Designing a minibinder against a UbiD family decarboxylase

The surface this binder covers is a patch of helices and neighboring loops on a UbiD family decarboxylase from Bacillota, where acidic, polar and hydrophobic side chains lie close together.

The target, possibly one domain of the protein, is: MAGIGDYISKTDIQLIKNKISTLQELPLETFHKNIKAISYLTYLLEKVGIKPIIVGGHAVEIYTLGQYTTVDVDIVLSGRELAREIFEELSFAKGQGFRHWYHEELGLPIEIPDDILAGSMDRIIQVTIEEGFHVYVIGIEDLILDRARAAVYWNSSGDREWSLLLMNAQYEEIDFEYLENEAKKEPDDSVFKLIIDLRNETEKYLNG

The 66-residue starting binder is: MKHRKFKFQLTRKLGRAFKNGGDFKEVIKEVRKENPEVPDEIFKSQAKKMLKFLGLFDEDIERLLQ

The two are predicted to dock like this:
């Protein structure tokens, strides 16, 4: 049975432990501390072939320059056994099942809602956090779709506003053919209609 | 929320400048010019919030918002 020691050197593990220890002492705002911690975690996870993808609130926070805030980090990853070893090596405490982890000293709660991305792996982006460290983030189209579903299925006016902000902020980067085609796959046309309404509204802001 | 156009534009242009290594001072100048109806206090408050999110220190932000 292969453990993390077969993939990750003791030097790399100690490097990341030192980075986390240093991070705990820095006077950083929650978002920046969280994103740095995730980039260090990503470094080790990639050594074992796991690519964690930031989804949910922190993804919205990244794309909107902090107009949305959250305390939880949502990531999608697979390879539970090796991921567990890495979390535990870095002093994360296990919460409910594999889905919840907490680093007490960093004050960092991690939620793992799924092991399969609800979206395209080809559309994820890589964001450099510091030299040698990065995070992966869900693509903007799949994120907008996620927010639009919440707006429709949970009747959330807040998520409609975040969908609009995301679409406006990232307009030139959005593959609208992909986004609209994915919206058509929903059980009825409510999400698709919302996406069209948001696009029309966004283009009005851009052209007016 | 009031001033939606201004906030959307500022978010989009600052985000792009950050990604591509652009000039924050020129972005701020451009967005001010295109949104003259936005009171200076509101403009500076929103711009400061976004620039802090991007990791700029307060002294650099003050310089940019002069």
């Amino acid at each position: 049975m292969a453990g993390i020691g077969d993939y990750i050197s003791k030097t790399d593990i100690q490097l990341i432990k030192n980075k986390i220890s240093t991070l705990q002492e820095l006077p950083l705002e929650t978002f920046h501390k969280n994103i740095k911690a995730i980039s260090y975690l990503t470094y080790l996870l990639e050594k074992v072939g796991i690519k964690p993808i930031i989804v949910g609130g922190h993804a919205v926070e990244i794309y909107t320059l902090g107009q949305y805030t959250t305390v939880d980090v949502d990531i999608v990853l697979s390879g539970r056994e090796l991921a567990r070893e890495i979390f535990e090596e870095l002093s994360f405490a296990k919460g409910q099942g594999f889905r919840h982890w907490y680093h007490e000293e960093l004050g960092l709660p991690i939620e793992i809602p799924d092991d399969i991305l609800a979206g395209s792996m080809d559309r994820i982006i890589q964001v450099t956090i510091e030299e040698g460290f990065h995070v992966y983030v869900i693509g903007i189209e799949d994120l907008i779709l996620d927010r639009a579903r919440a707006a429709v299925y949970w009747n959330s006016s807040g998520d409609r506003e975040w969908s609009l902000l995301l679409m406006n902020a990232q307009y030139e980067e959005i593959d609208f053919e992909y986004l609209e085609n994915e919206a058509k796959k929903e059980p009825d046309d409510s999400v698709f209609k919302l996406i069209i309404d948001l696009r029309n509204e966004t283009e009005k802001y851009l052209n007016g | 929320m009031k001033h939606r156009k201004f906030k959307f534009q500022l978010t989009r242009k600052l985000g792009r400048a950050f990604k591509n290594g652009g000039d924050f001072k020129e972005v701020i100048k451009e967005v001010r010019k295109e949104n003259p109806e936005v009171p200076d206090e509101i403009f500076k408050s929103q711009a400061k919030k976004m620039l802090k999110f991007l990791g700029l220190f307060d002294e650099d932000i003050e310089r940019l918002l002069q």

All structures here, and all verdicts on whether an edit helps, harms or preserves binding, come from computation rather than measurement. Each variant is built on the running best and replaces it only by coming out ahead. Edited positions always belong to the binder.

The starting design cannot be placed reliably on the target, so what does Met50Arg in helix 3 do? It comes out ahead in the prediction and is kept. Arg50 lies against the target's Leu65 and hydrogen-bonds to its Gln67. Arginine's long stem and polar tip plausibly suit a loop offering both greasy and polar partners.

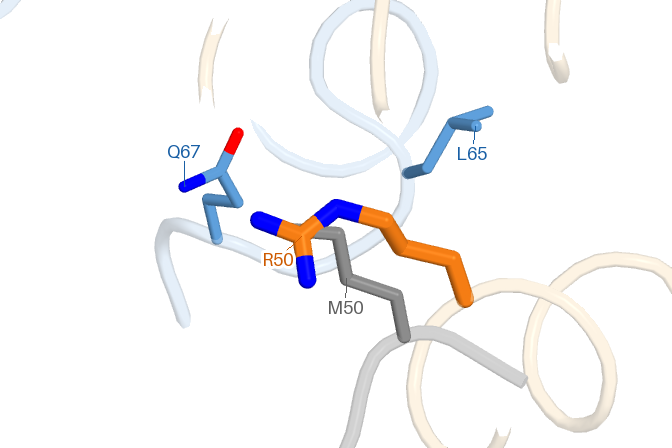
Met50Arg near target Leu65 and Gln67, with the old side chain gray, the new one orange and target residues blue. Dashes in these pictures mark polar contacts in a single prediction; the text goes by what most predictions agree on, which may be fewer bonds.

What about Thr11Val/Arg16Lys in helix 1? This pair also comes out ahead and is carried forward. Thr11 touched target Thr64 and Leu65 and hydrogen-bonded to Gln67. Valine, similar in shape but nonpolar, gives up the bond, stays against those residues and reaches Ala169. Lys16 preserves arginine's salt bridge to target Glu172, while binder Arg50 gains a hydrogen bond to the target's Leu65 backbone. A snugger fit at position 11 may explain the gain, though the edits are not separated.

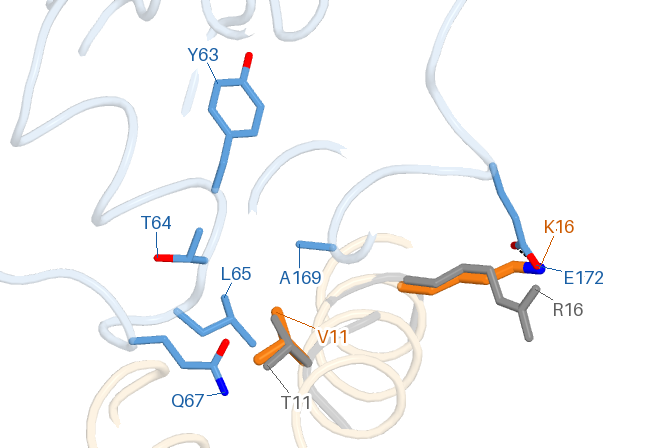
Thr11Val/Arg16Lys with target Thr64, Leu65, Gln67, Ala169 and Glu172.

How does Lys44Arg/Ala47Val/Phe57Ser fare? The prediction puts it ahead, making it the running best. Positions 44 and 47 in helix 3 and 57 in a loop have no lasting contact with the target before or after, so the interface does not explain the result.

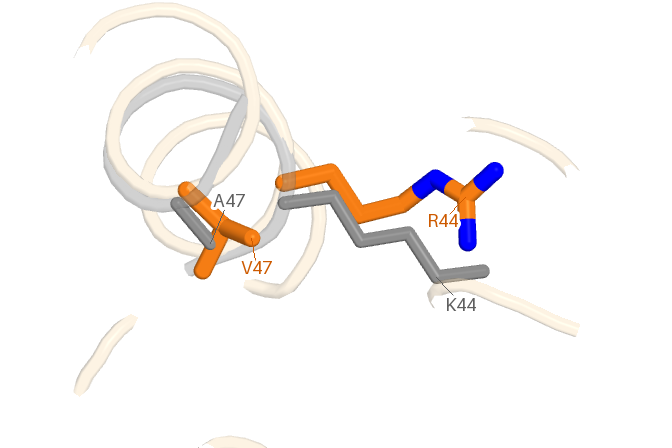
Lys44Arg/Ala47Val, with no target residue near enough to draw.

What happens with Arg12Met/Lys52Arg? It falls far behind in the prediction, and the binder's placement becomes uncertain. Arg12 in helix 1 had hydrogen-bonded to the backbone of target Asn168 and rested against Ala169 and Leu206, whereas Lys52 in helix 3 only grazed Glu29 and His32. Methionine cannot donate that bond, making position 12 the likelier cause.

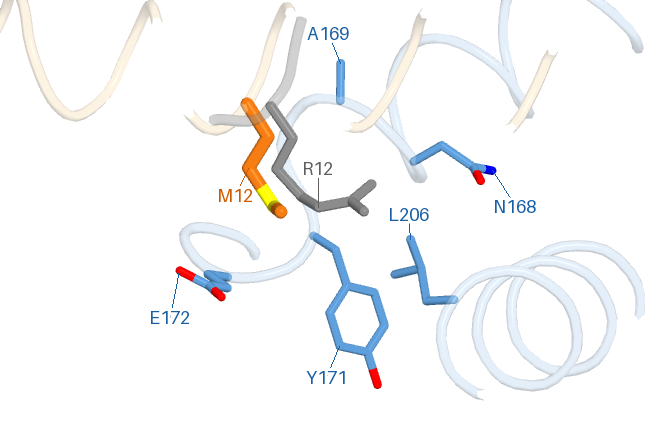
Arg12Met with target Asn168, Ala169 and Leu206.

Does Asp23Ser change anything? It comes out about level, so Asp23 stays. Neither side chain at this loop position steadily meets the target.

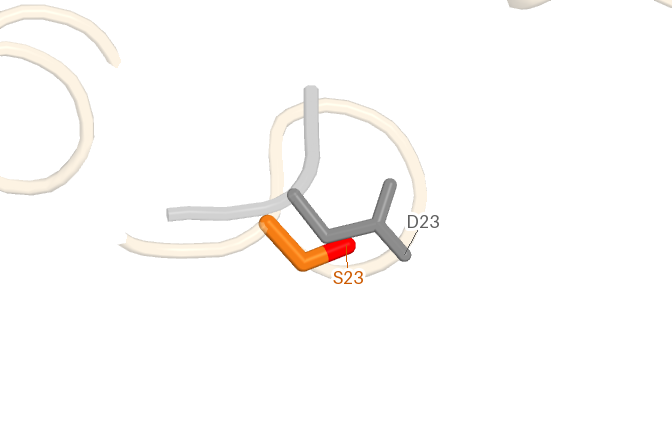
Asp23Ser, with no target residue in drawing range.

And His3Tyr, in the loop before helix 1? Again the prediction is roughly unchanged, and the edit is dropped. Tyrosine's larger ring finds no lasting partner on the target, just as histidine found none.

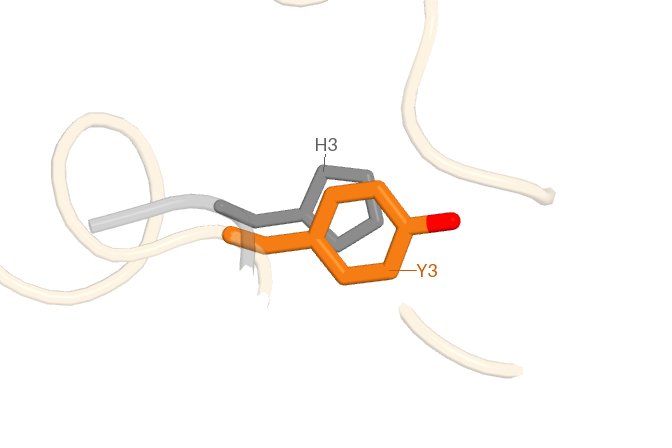
His3Tyr, with no target residue close enough to show.

What comes of Gly15Val/Asn20Arg in helix 1? It moves ahead in the prediction, and both edits stay. Gly15 merely brushed target Leu65, while valine supplies a hydrophobic side chain to settle against it. Asn20 had no steady partner, but Arg20 forms a salt bridge with target Glu173. Binder Lys19 now touches that glutamate too, and Arg12's hydrogen bond shifts from the backbone of target Asn168 to its side chain. Either edit could contribute.

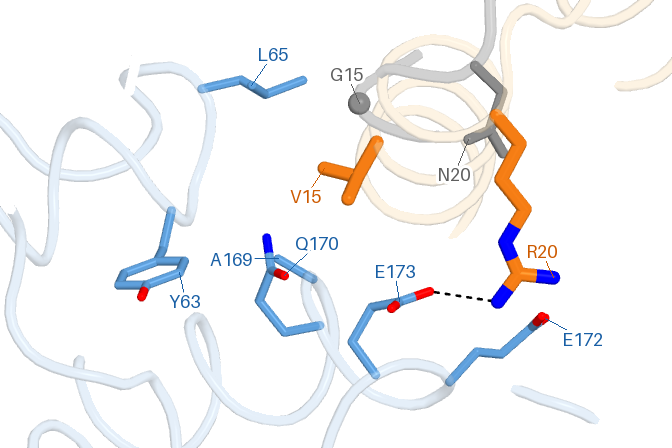
Gly15Val/Asn20Arg with target Leu65, Glu172 and Glu173.

Where does Arg4Lys/Arg20Ala land? It comes out behind and is set aside. Lys4 in helix 1 keeps arginine's salt bridge to target Glu161 and its contact with Tyr205. Ala20, short and uncharged, loses the bridge to Glu173, which is the more probable cost.

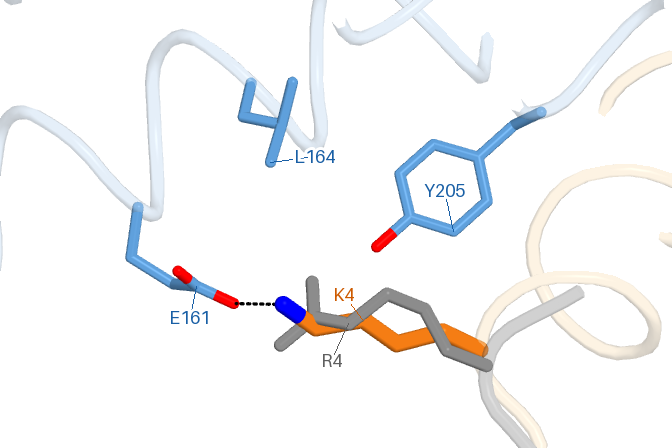
Arg4Lys with target Glu161, Leu164 and Tyr205.

How about Phe18Asn in helix 1? This variant comes out ahead and becomes the running best. Neither residue steadily touches the target, and binder Val11 even loses contact with target Leu65, so the contacts leave the gain unexplained.

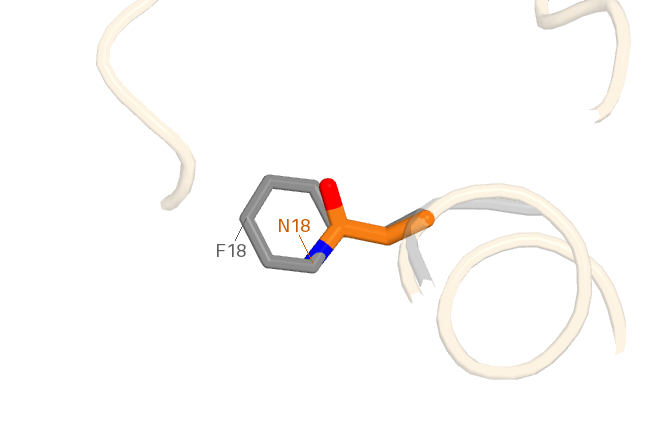
Phe18Asn, with no target residue nearby to draw.

What does Met1Tyr/Lys16Glu do? The prediction places it behind. Met1 only skimmed target Glu161 and Leu165, and Tyr1 makes no lasting contact. Glu16 still lies against target Glu172, but a salt bridge has become a meeting of negative charges, and binder Arg20 loses its bridge to Glu173. Repulsion probably outweighs binder Val11's return to target Leu65.

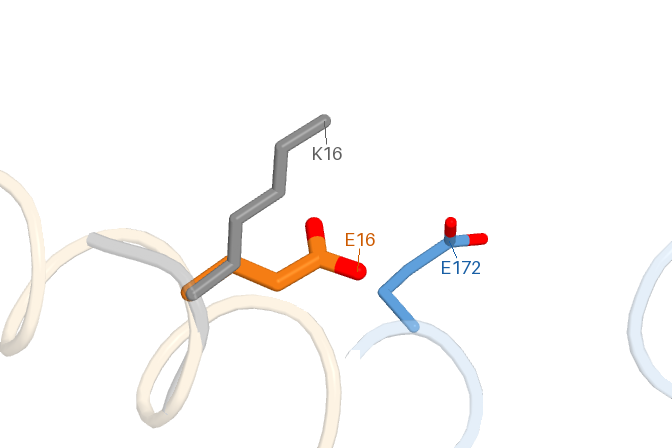
Lys16Glu beside target Glu172.

What of Arg12Met/Leu14Y, that is, methionine at 12 and tyrosine at 14 in helix 1? It trails far behind in the prediction, with no dependable placement on the target. Leu14 had only brushed target Leu65, while Arg12 hydrogen-bonded to Asn168 and touched Leu206. The bulky tyrosine may contribute, but Arg12Met has now accompanied the same collapse alongside different edits, which points toward the missing arginine.

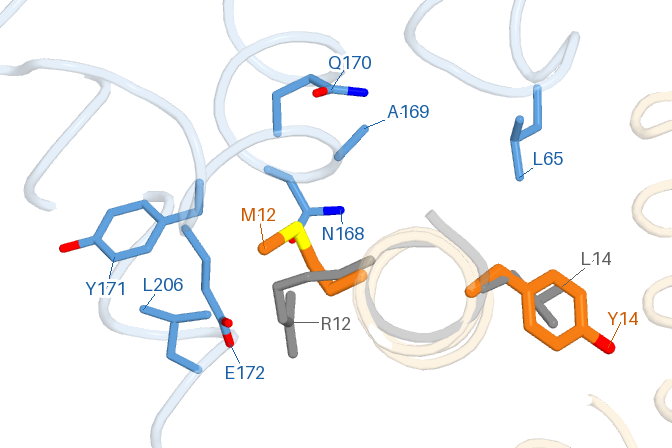
Arg12Met/Leu14Tyr laid onto the earlier design's pose, with target Leu65, Asn168 and Leu206.

How does Val11Thr/Arg20Asn/Gly22Asp compare? It comes out behind the running best. Thr11 restores the hydrogen bond to target Gln67 and still touches Thr64 and Ala169, but Asn20 gives up the Glu173 salt bridge, and binder Arg50 loses its bond to the target's Leu65 backbone. Loop position 22 stays free of steady contact. The regained bond seems not to repay these losses.

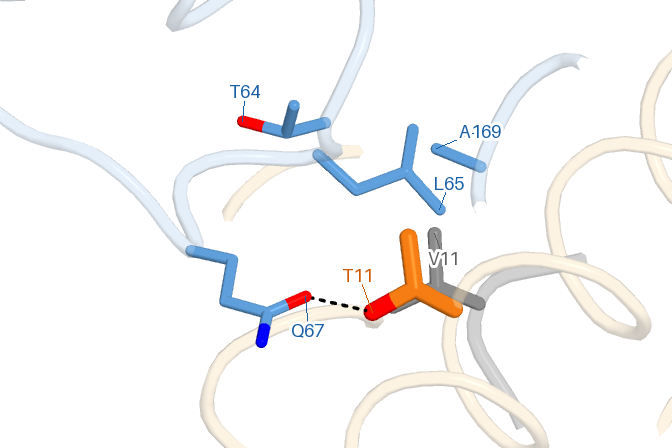
Val11Thr with target Thr64, Leu65, Gln67 and Ala169.

What follows from Arg12Leu/Val15Thr? The variant ends up far behind in the prediction. Leu12 rests against target Ala169 and Leu206 but cannot hydrogen-bond to Asn168, and the more polar Thr15 only grazes Leu65, Ala169 and Gln170. Binder Val11 also leaves target Gln67. New contacts from binder Met1, Arg4 and Lys7 do not compensate. Hydrophobic contact alone appears insufficient at position 12, although Thr15 may share the blame.

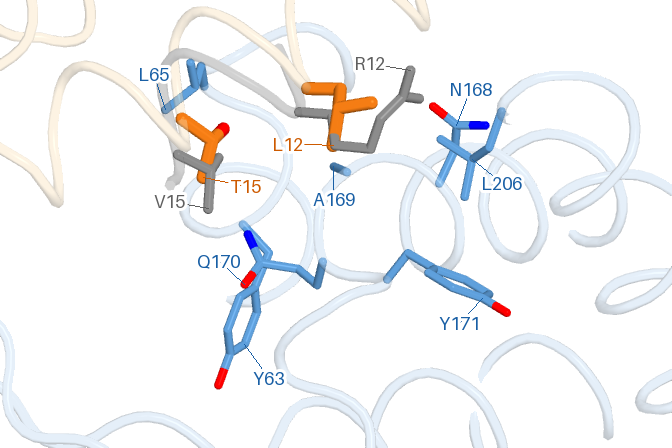
Arg12Leu/Val15Thr with target Leu65, Asn168, Ala169, Gln170 and Leu206.

Where does Val11Leu/Val15Arg finish? It too comes out far behind. Leu11 trades target Gln67 for Leu65 and Leu165. Arg15 reaches beyond Leu65 to target Tyr63, Ala169 and Gln170, hydrogen-bonding to Gln170 and the Tyr63 backbone, and binder Arg4 gains a salt bridge to target Glu201. Yet binder Arg20 loses its Glu173 bridge, and Lys16 no longer nestles against Glu172. The larger side chains may push helix 1 out of position, a reminder that added contacts need not improve a design.

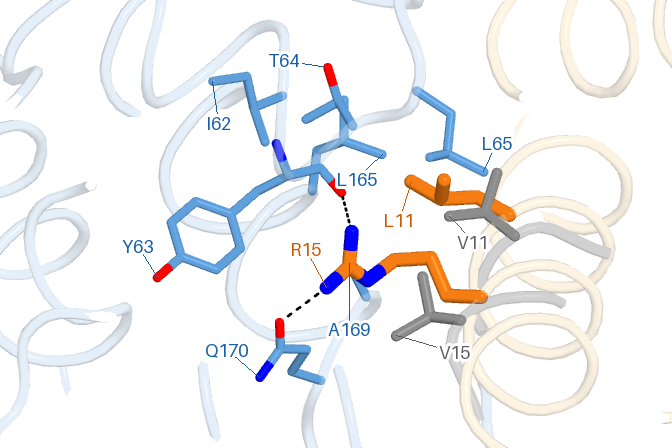
Val11Leu/Val15Arg with target Tyr63, Thr64, Leu65, Leu165, Ala169 and Gln170.

What is the effect of Lys16Tyr/Phe53Trp? The prediction is about even, and the running best stands. Tyr16 touches target Glu172 without a salt bridge. In helix 3, Trp53 covers the same target residues as phenylalanine, namely Phe31, Glu61, Ile62, Leu65 and Gly66, and binder Val11 regains target Leu65. Either both edits are tolerated or their effects cancel.

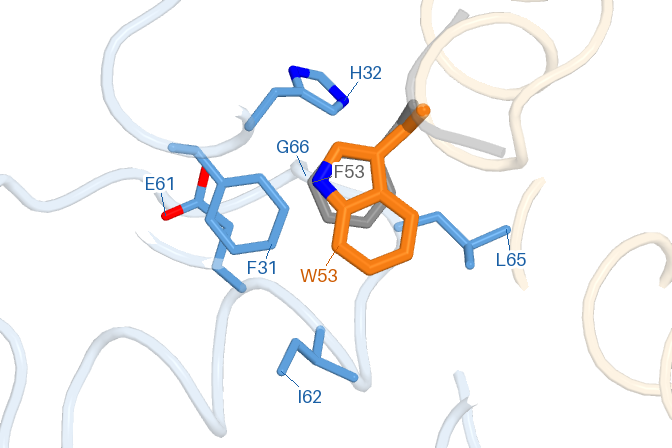
Phe53Trp with target Phe31, Glu61, Ile62, Leu65 and Gly66.

And what does Met1Asp/Phe53Tyr bring? It comes out ahead in the prediction and is kept. Asp1 gives up methionine's faint contacts with target Glu161 and Leu165. Tyr53 keeps a ring against target Phe31, Leu65 and Gly66, exchanges Ile62 for His32, and hydrogen-bonds to Glu61. Binder Val11 returns to target Leu65, and Arg20 adds a bond to the Glu172 backbone. Tyrosine's hydroxyl is a plausible source of the gain, though Asp1 is not ruled out.

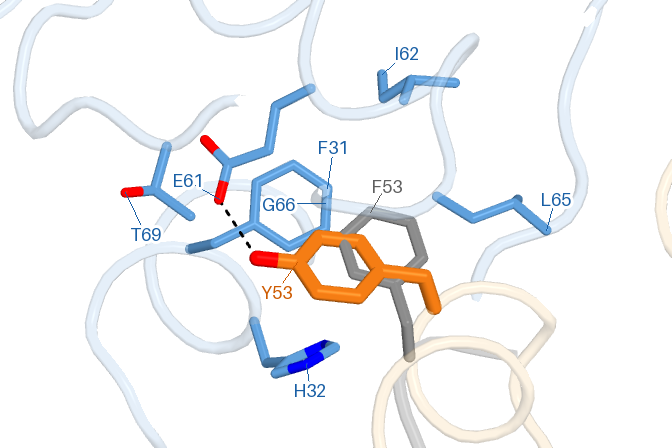
Phe53Tyr with target Phe31, His32, Glu61, Leu65 and Gly66.

That variant is the overall best, far ahead of the start and with a confidently predicted interface: DKHRKFKFQLVRKLVKANKRGGDFKEVIKEVRKENPEVPDEIFRSQVKKRLKYLGLSDEDIERLLQ

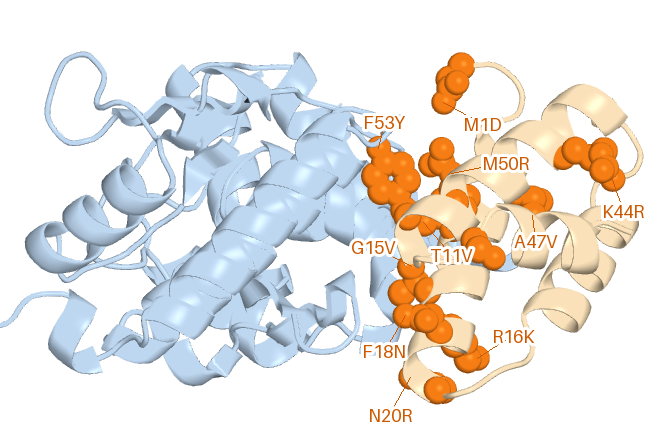
The final complex, with the target pale blue, the binder pale orange and side chains that differ from the start as orange spheres.

The predictions favor a binder that surrounds target Leu65 from helices 1 and 3. Compact, nonpolar valines suit binder positions 11 and 15, joined by Leu54, by Arg50 bonding to the Leu65 backbone, and by an aromatic residue at 53, where tyrosine can also bond to target Glu61. Helix 1 appears to need Arg12 for its hydrogen bond to target Asn168. Binder Phe8 lies against target Leu164, Leu165, Asn168 and Tyr205, and Lys5 against Gly208, though neither was varied.

The target's glutamates are met by positive charge, with binder Arg4 at Glu161, Lys16 at Glu172, and Lys19 and Arg20 at Glu173. Judging mostly from combined edits, the predictions argue against a hydrophobic replacement for Arg12, an acid at 16, a short neutral residue at 20, and larger or more polar side chains at 11 and 15.